The target is the ferric uptake regulation protein of a Gammaproteobacteria bacterium.

Target sequence: MIDLVYIAILKANRLRPTTVRLAVLSVMSDYEEGTHFTIEKIFDDLISSGVRKSVGSIYRTLKEFEDSGIVIRHQFDSIGTVYESNTGPDHDHTVCVVCGKIKEFYKPEFDSLRKEVVSESKGRLIKHTQTLYVMCEDCL

Starting binder sequence: QSRRRRRRRREARRLLAEAFREVLREYGISEDEIADGEVSSARLRRVVREAFRLYRRLRRRRRRR

The predicted pose of the binder on its target:
Amino acid sequence: MIDLVYIAILKANRLRPTTVRLAVLSVMSDYEEGTHFTIEKIFDDLISSGVRKSVGSIYRTLKEFEDSGIVIRHQFDSIGTVYESNTGPDHDHTVCVVCGKIKEFYKPEFDSLRKEVVSESKGRLIKHTQTLYVMCEDCL
Amino acid sequence: QSRRRRRRRREARRLLAEAFREVLREYGISEDEIADGEVSSARLRRVVREAFRLYRRLRRRRRRR
């Protein structure tokens, strides 16, 4: 059954269910919800599970998943590139500039303010991103 | 530490499979239809989205225990 889930995800996004794509999905699905991971982290986890693919192959797969919407790629100042599964509702991030800790947040009041700003421009909101760079409690 | 990760992985996989099977039942879609490519990408996208919504709900229930 679980392999059928991964096949369905790939077919839903018009991707053939190749061995490397299935392996990447399997490792990603084992992460806790809201996990942000680097390519190095997922590569190490794939090697540990017995997958023998190059980092370049994994990078290409993550690029395909980003382009199809299976993963979200973030470029955060001071910590670089991280990925997360695109399986939950939209959210924003805080990033600690000292230790790199990433936390997700959602405040509907920001949605209201964003709608107000877009209304003033007489446009339509397509996408937003919001990152608050902070010094976390542990780093104060 | 590795033992705890393996248990969490097995539990997460079971919950996701359970959610997926439930949504397939609700949509009247068989596993063979998915494997054979008889379900449109748009319909599969809805199934996958609903399965993850149910999975997250099931996970929240398990955490309260």
């Amino acid at each position: 059954m679980i392999d059928l889930v991964y096949i369905a995800i790939l077919k839903a996004n018009r991707l053939r269910p190749t061995t490397v794509r299935l392996a990447v999905l399997s490792v990603m699905s084992d992460y806790e919800e809201g996990t942000h991971f680097t390519i190095e982290k997922i590569f190490d986890d794939l090697i540990s599970s017995g997958v023998r693919k190059s980092v370049g192959s994994i990078y290409r797969t993550l690029k395909e998943f980003e382009d199809s919407g299976i993963v979200i790629r973030h470029q955060f100042d001071s910590i670089g590139t991280v990925y997360e599964s695109n399986t939950g509702p939209d959210h924003d991030h805080t990033v600690c500039v000292v230790c790199g800790k990433i936390k997700e947040f959602y405040k509907p009041e920001f949605d209201s303010l964003r709608k107000e700003v877009v209304s003033e421009s007489k446009g339509r909101l397509i996408k937003h991103t919001q990152t608050l760079y902070v010094m976390c409690e542990d780093c104060l | 530490q590795s033992r705890r990760r393996r248990r969490r992985r097995r539990e997460a996989r079971r919950l996701l499979a359970e959610a997926f099977r439930e949504v397939l039942r609700e949509y009247g879609i068989s596993e063979d239809e998915i494997a054979d490519g008889e379900v449109s990408s748009a319909r599969l996208r809805r199934v996958v989205r609903e399965a993850f919504r149910l999975y997250r709900r099931l996970r929240r229930r398990r955490r309260r225990r």

Every structure and binding outcome described here is predicted, and none has been measured.

The first mutant carries Ser41→Ala in the binder's third helix, where serine hydrogen-bonds to the backbone of target Lys11. Predicted affinity is higher, and this mutant becomes the baseline. Alanine gives up the hydrogen bond but packs against target Ala12 and Arg14, suggesting that a small nonpolar group suits the spot.

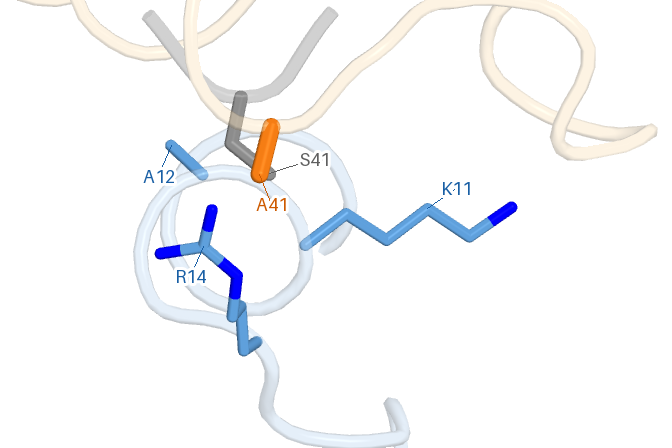
Ser41→Ala beside target Lys11, Ala12 and Arg14, with the old side chain gray, the new one orange and target residues blue. Each close-up shows one of several predicted models, with close polar atoms joined by dashes; some don't hold up in repeat predictions, and the text doesn't count them.

Arg21→Lys changes a first-helix residue that rests on target Met1. The swap is predicted to be harmless but no improvement, so arginine stays. Lysine keeps the contact, probably because either long side chain can lie against methionine.

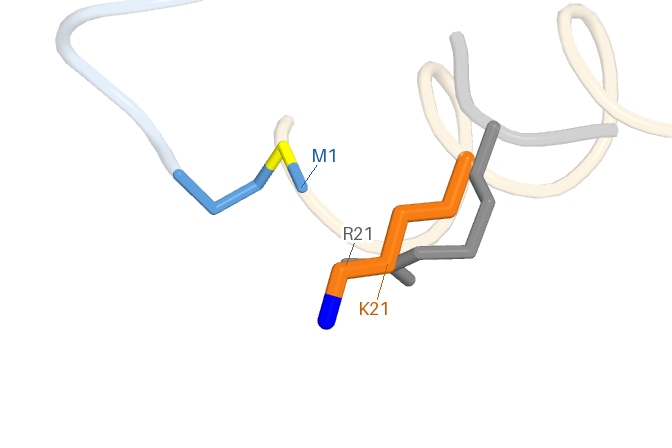
Arg21→Lys beside target Met1.

Arg21→Phe + Ala41→Tyr replaces the residues touching target Met1 and target Ala12 and Arg14, respectively. Computed binding goes down sharply. Phe21 adds target Leu4, and Tyr41 trades target Ala12 for Lys11, while binder Phe20 and Glu31 lose Met1. Either ring could be disturbing the fit.

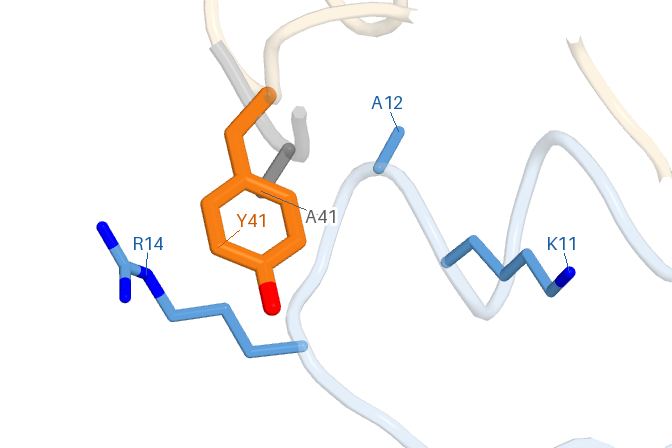
Ala41→Tyr with target Lys11, Ala12 and Arg14.

In the second helix, Glu31→Tyr alters a residue packed against target Met1 and Leu4. The mutant ranks lower. Tyrosine keeps both partners, but binder Phe20 loses them and binder Val48 loses target Ala8, so the ring may be displacing useful hydrophobic packing.

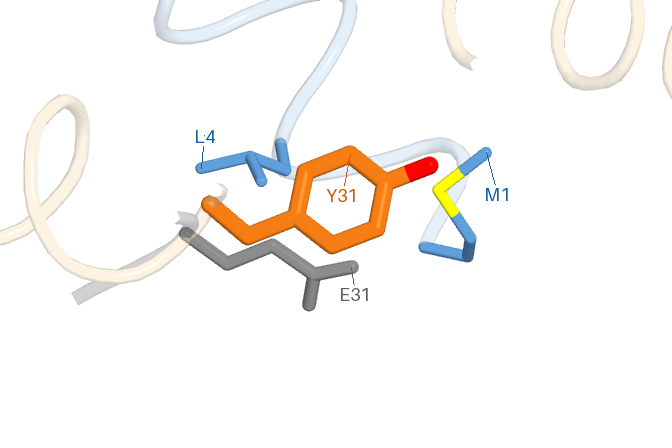
Glu31→Tyr with target Met1 and Leu4.

Gly37→Trp falls in a binder loop that only grazes target Lys11. It is predicted to destabilize the complex severely. Tryptophan does pack on Lys11, so the contacts do not explain the loss; the loop may need glycine's backbone freedom.

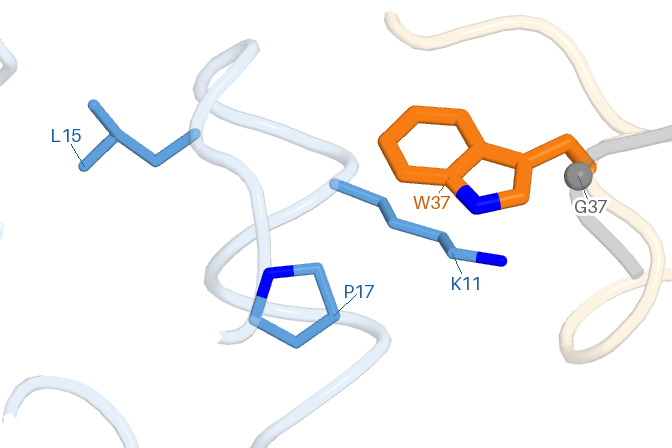
Gly37→Trp near target Lys11, Leu15 and Pro17.

Arg13→Trp removes a first-helix salt bridge to target Asp30 and a hydrogen bond to the backbone of target Ser26. Predicted affinity is far lower. The mutant finds no reliable docking position, perhaps because the broad, rigid indole cannot fit where a flexible chain did.

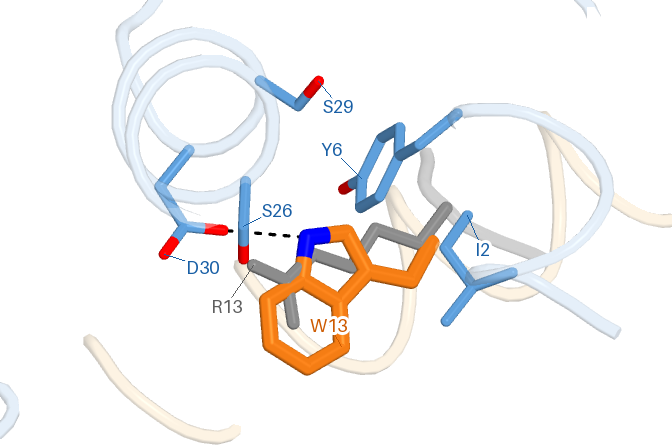
Arg13→Trp near target Ile2, Ser26 and Asp30.

Arg56→Lys + Arg59→Tyr alters the third helix, where Arg56 hydrogen-bonds to the backbone of target Thr87 and Arg59 pairs with target Glu33. The combination is predicted to be harmful. Lys56 keeps the backbone bond and forms a salt bridge with Glu33, whereas Tyr59 makes no lasting contact. Tyrosine is the likelier culprit, though the swaps are not separated here.

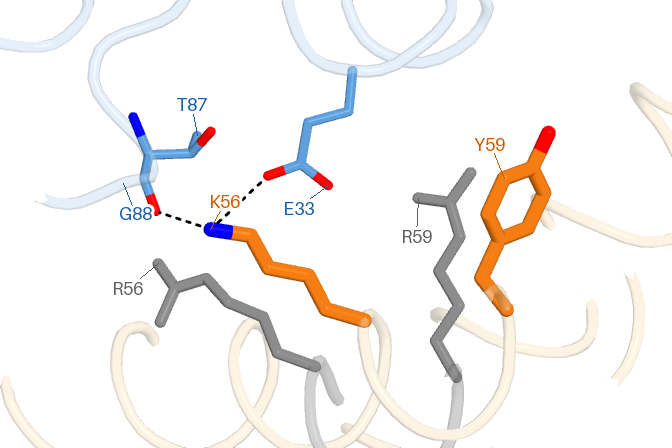
Arg56→Lys + Arg59→Tyr near target Glu33, Thr87 and Gly88.

In Leu44→Asn + Arg45→Lys, the outgoing leucine packs on target Lys11 and Ala12, and the arginine hydrogen-bonds to that alanine's backbone. Computed binding goes down. Asn44 adds target Ala8, but Lys45 scarcely reaches Ala12, and binder Ile34 and Ala35 lose their backbone bonds to Lys11. A polar amide on this greasy surface, the lost hydrogen bonds, or both could be responsible.

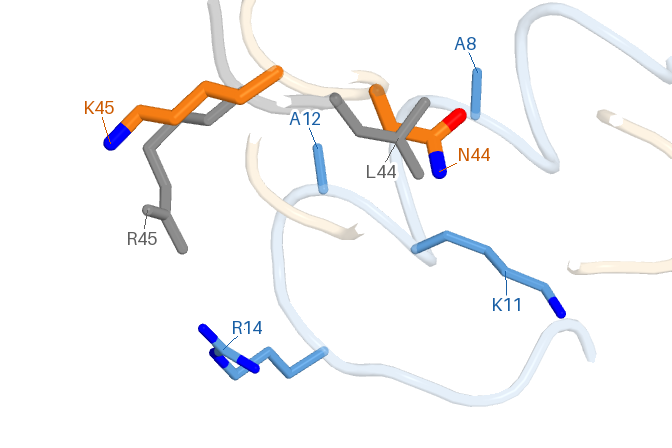
Leu44→Asn + Arg45→Lys with target Ala8, Lys11, Ala12 and Arg14.

Ala17→Asp changes another first-helix residue lying against target Met1. This mutant ranks below the baseline. The contact survives, but a carboxylate probably pays a penalty for shedding water beside a hydrophobic side chain.

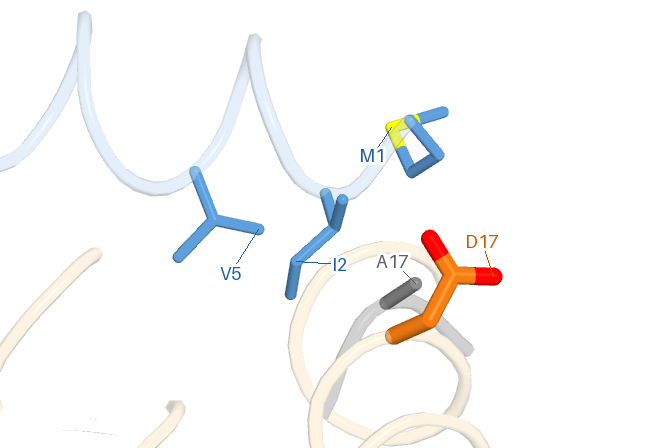
Ala17→Asp near target Met1, Ile2 and Val5.

Ala51→Met + Phe52→Tyr involves third-helix neighbors: the alanine has no consistent partner, and the phenylalanine packs on target Ile9 and Thr87. The pair is predicted to stabilize the complex, and both swaps join Ala41 in the baseline. Met51 reaches target Val5, Tyr52 keeps only Thr87, and binder Arg56 gains target Gly88 and Pro89. The new packing plausibly outweighs the losses, which include binder Arg59's salt bridge, but neither swap can be credited alone.

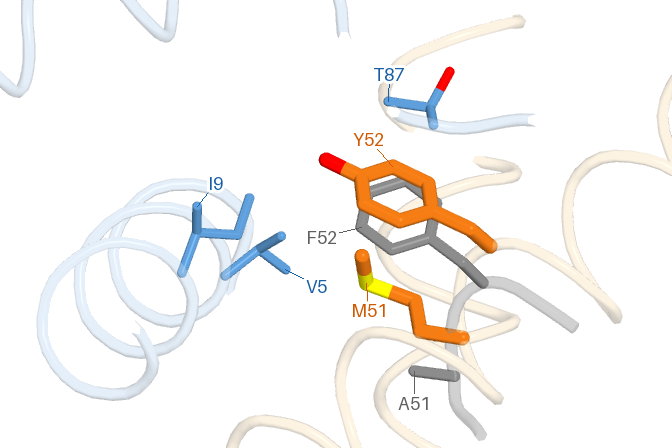
Ala51→Met + Phe52→Tyr with target Val5, Ile9 and Thr87.

Ala35→Ile + Leu44→Tyr enlarges a second-helix alanine that skims target Leu4 and Lys11, along with the leucine on target Lys11 and Ala12. Predicted affinity is lower. Ile35 packs on Leu4 and Tyr44 adds target Ala8, yet binder Ala41 loses Ala12 and binder Arg56 loses target Glu33. The added bulk may shift how the helices sit.

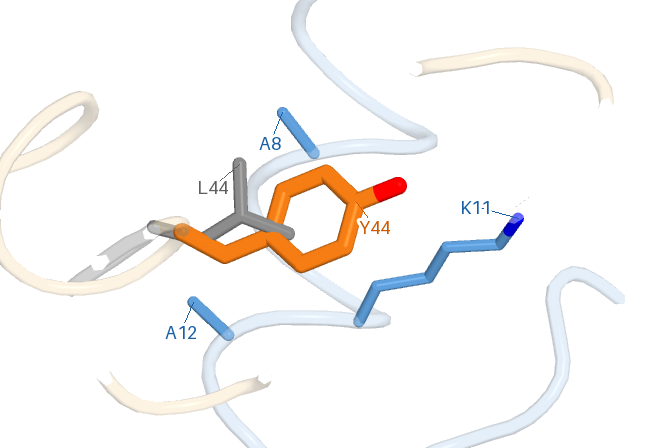
Leu44→Tyr with target Ala8, Lys11 and Ala12.

Phe20→Met + Glu31→Asn replaces two residues that share target Met1 and Leu4, with the phenylalanine also covering target Val5 and Ala8. Computed binding falls steeply. No dependable binding arrangement emerges. Losing a ring that spans this hydrophobic patch is a plausible cause, although Asn31 may contribute.

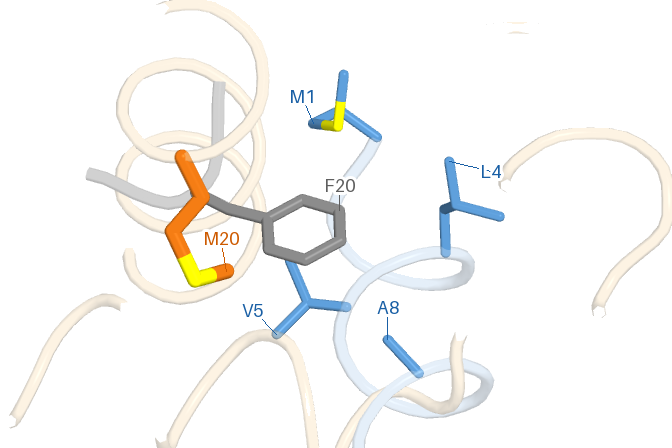
Phe20→Met, laid onto the earlier design's pose, with target Met1, Leu4, Val5 and Ala8.

Arg13→Met revisits the arginine bonded to target Ser26 and Asp30. The mutant ranks level with the baseline and is not kept. Methionine packs on target Ile2 and Ser29, apparently making up for the polar bonds. Set beside the tryptophan result, this suggests that a slender, flexible shape matters more here than charge.

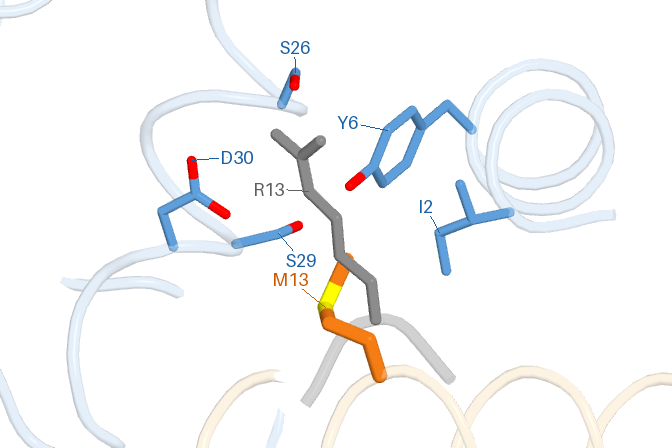
Arg13→Met near target Ile2, Ser26, Ser29 and Asp30.

Tyr52→Leu removes the ring resting on target Thr87. The swap is predicted to be harmful. Leucine still touches Thr87 and some contacts appear elsewhere, but binder Arg56 loses target Glu33 and Pro89, and binder Ala41 loses target Ala12. An aromatic side chain may position this helix better.

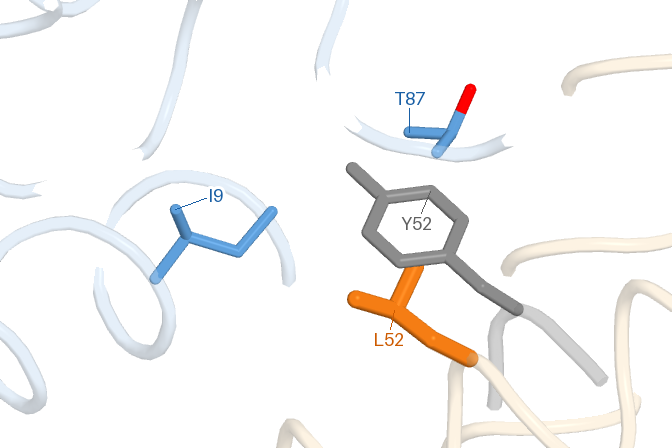
Tyr52→Leu with target Ile9 and Thr87.

Val48→Tyr + Tyr52→Lys changes successive turns of the third helix, which touch target Ile9 and Thr87, respectively. Predicted affinity is much lower. The binder cannot be placed with confidence; crowding at position 48, replacing the ring at 52 with a charge, or both might explain it.

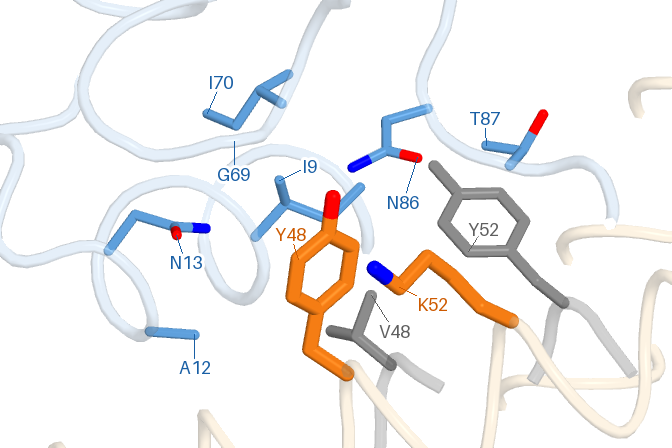
Val48→Tyr + Tyr52→Lys near target Ile9, Ala12, Asn13 and Thr87.

Ala41→Gly + Leu44→Phe shrinks the residue on target Ala12 and Arg14 and enlarges the one on target Lys11 and Ala12. The mutant ranks far lower. Gly41 holds no steady contact, while Phe44 adds target Ala8. Glycine may loosen the helix, and the ring may crowd it. Every replacement for Leu44 reaches Ala8 without a predicted benefit, though each comes with a second swap.

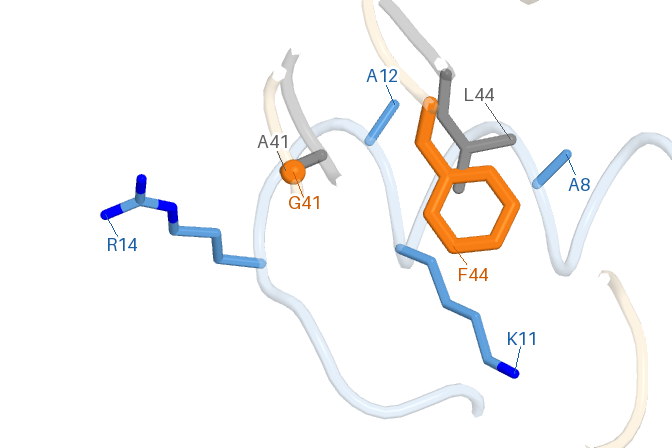
Ala41→Gly + Leu44→Phe with target Ala8, Lys11, Ala12 and Arg14.

Arg56→Lys, now alone, replaces an arginine that packs on target Glu33, Gly88 and Pro89 and bonds to the backbone of target Thr87. Computed binding is essentially unchanged, and arginine is retained. Lysine pairs with Glu33 and hydrogen-bonds to Thr87 and the Gly88 backbone, so either basic residue seems to serve. This points toward Tyr59 as the earlier liability, although the baseline has since changed.

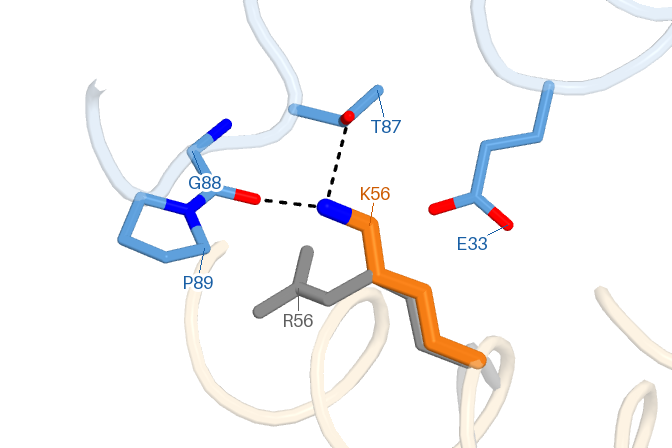
Arg56→Lys with target Glu33, Thr87, Gly88 and Pro89.

Ala12→Arg lengthens a residue in the binder's first helix that has no regular target contact. The swap is predicted to be helpful and is carried forward. Arginine hydrogen-bonds to the backbone of target Asp30 and packs on target Glu32, while binder Tyr55 and Arg59 engage target Glu33 as Arg56 lets go. A long, positive side chain probably suits this acidic stretch in both reach and charge.

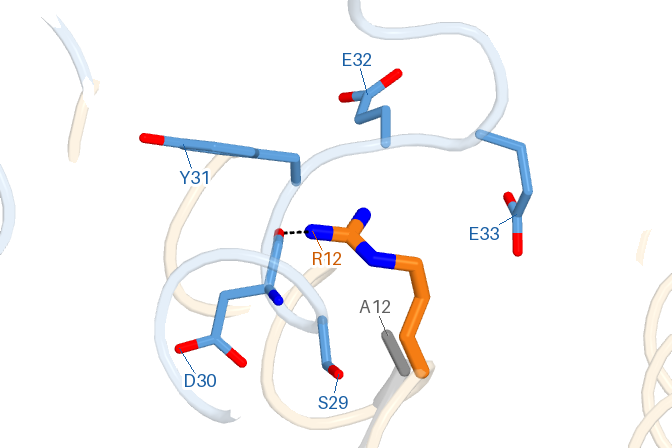
Ala12→Arg near target Asp30, Glu32 and Glu33.

This mutant, Ala12→Arg + Ser41→Ala + Ala51→Met + Phe52→Tyr, is the best design overall. It ranks far above the starting binder, and its interface is predicted with confidence.

Final binder sequence: QSRRRRRRRRERRRLLAEAFREVLREYGISEDEIADGEVSAARLRRVVREMYRLYRRLRRRRRRR

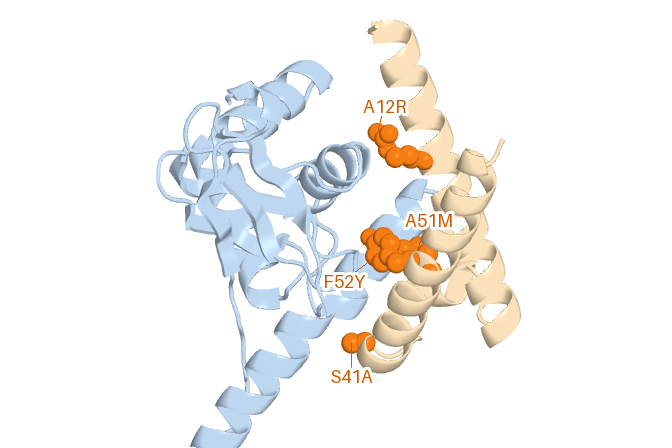
The final complex, with the target pale blue, the binder pale orange and the changed side chains as orange spheres.

The predictions favor a binder that covers the target's hydrophobic N-terminus, from Met1 to Ala12, with closely fitted side chains. Binder Phe20 spans much of this patch, supported by Leu16, Ala17, Ile34, Leu44, Val48 and Met51. Binder position 41 appears to want a small nonpolar residue and position 52 an aromatic one, while the backbone at 34 and 35 holds target Lys11.

At the target's acidic Asp30, Glu32 and Glu33, the predictions favor long basic side chains, supplied by binder Arg8, Arg9, Arg12, Arg13 and Arg59, with Arg56 reaching the Thr87 loop. Methionine is tolerated at binder position 13, and lysine at 21 and 56. They disfavor large rings at 13, 31 and 37, aspartate at 17 and, less certainly because those swaps come in pairs, changes at 20, 41, 44, 48 and 59. Extra contacts are not enough in themselves: the predicted gains come from mutants that reach unused surface while leaving most of the hydrophobic packing intact.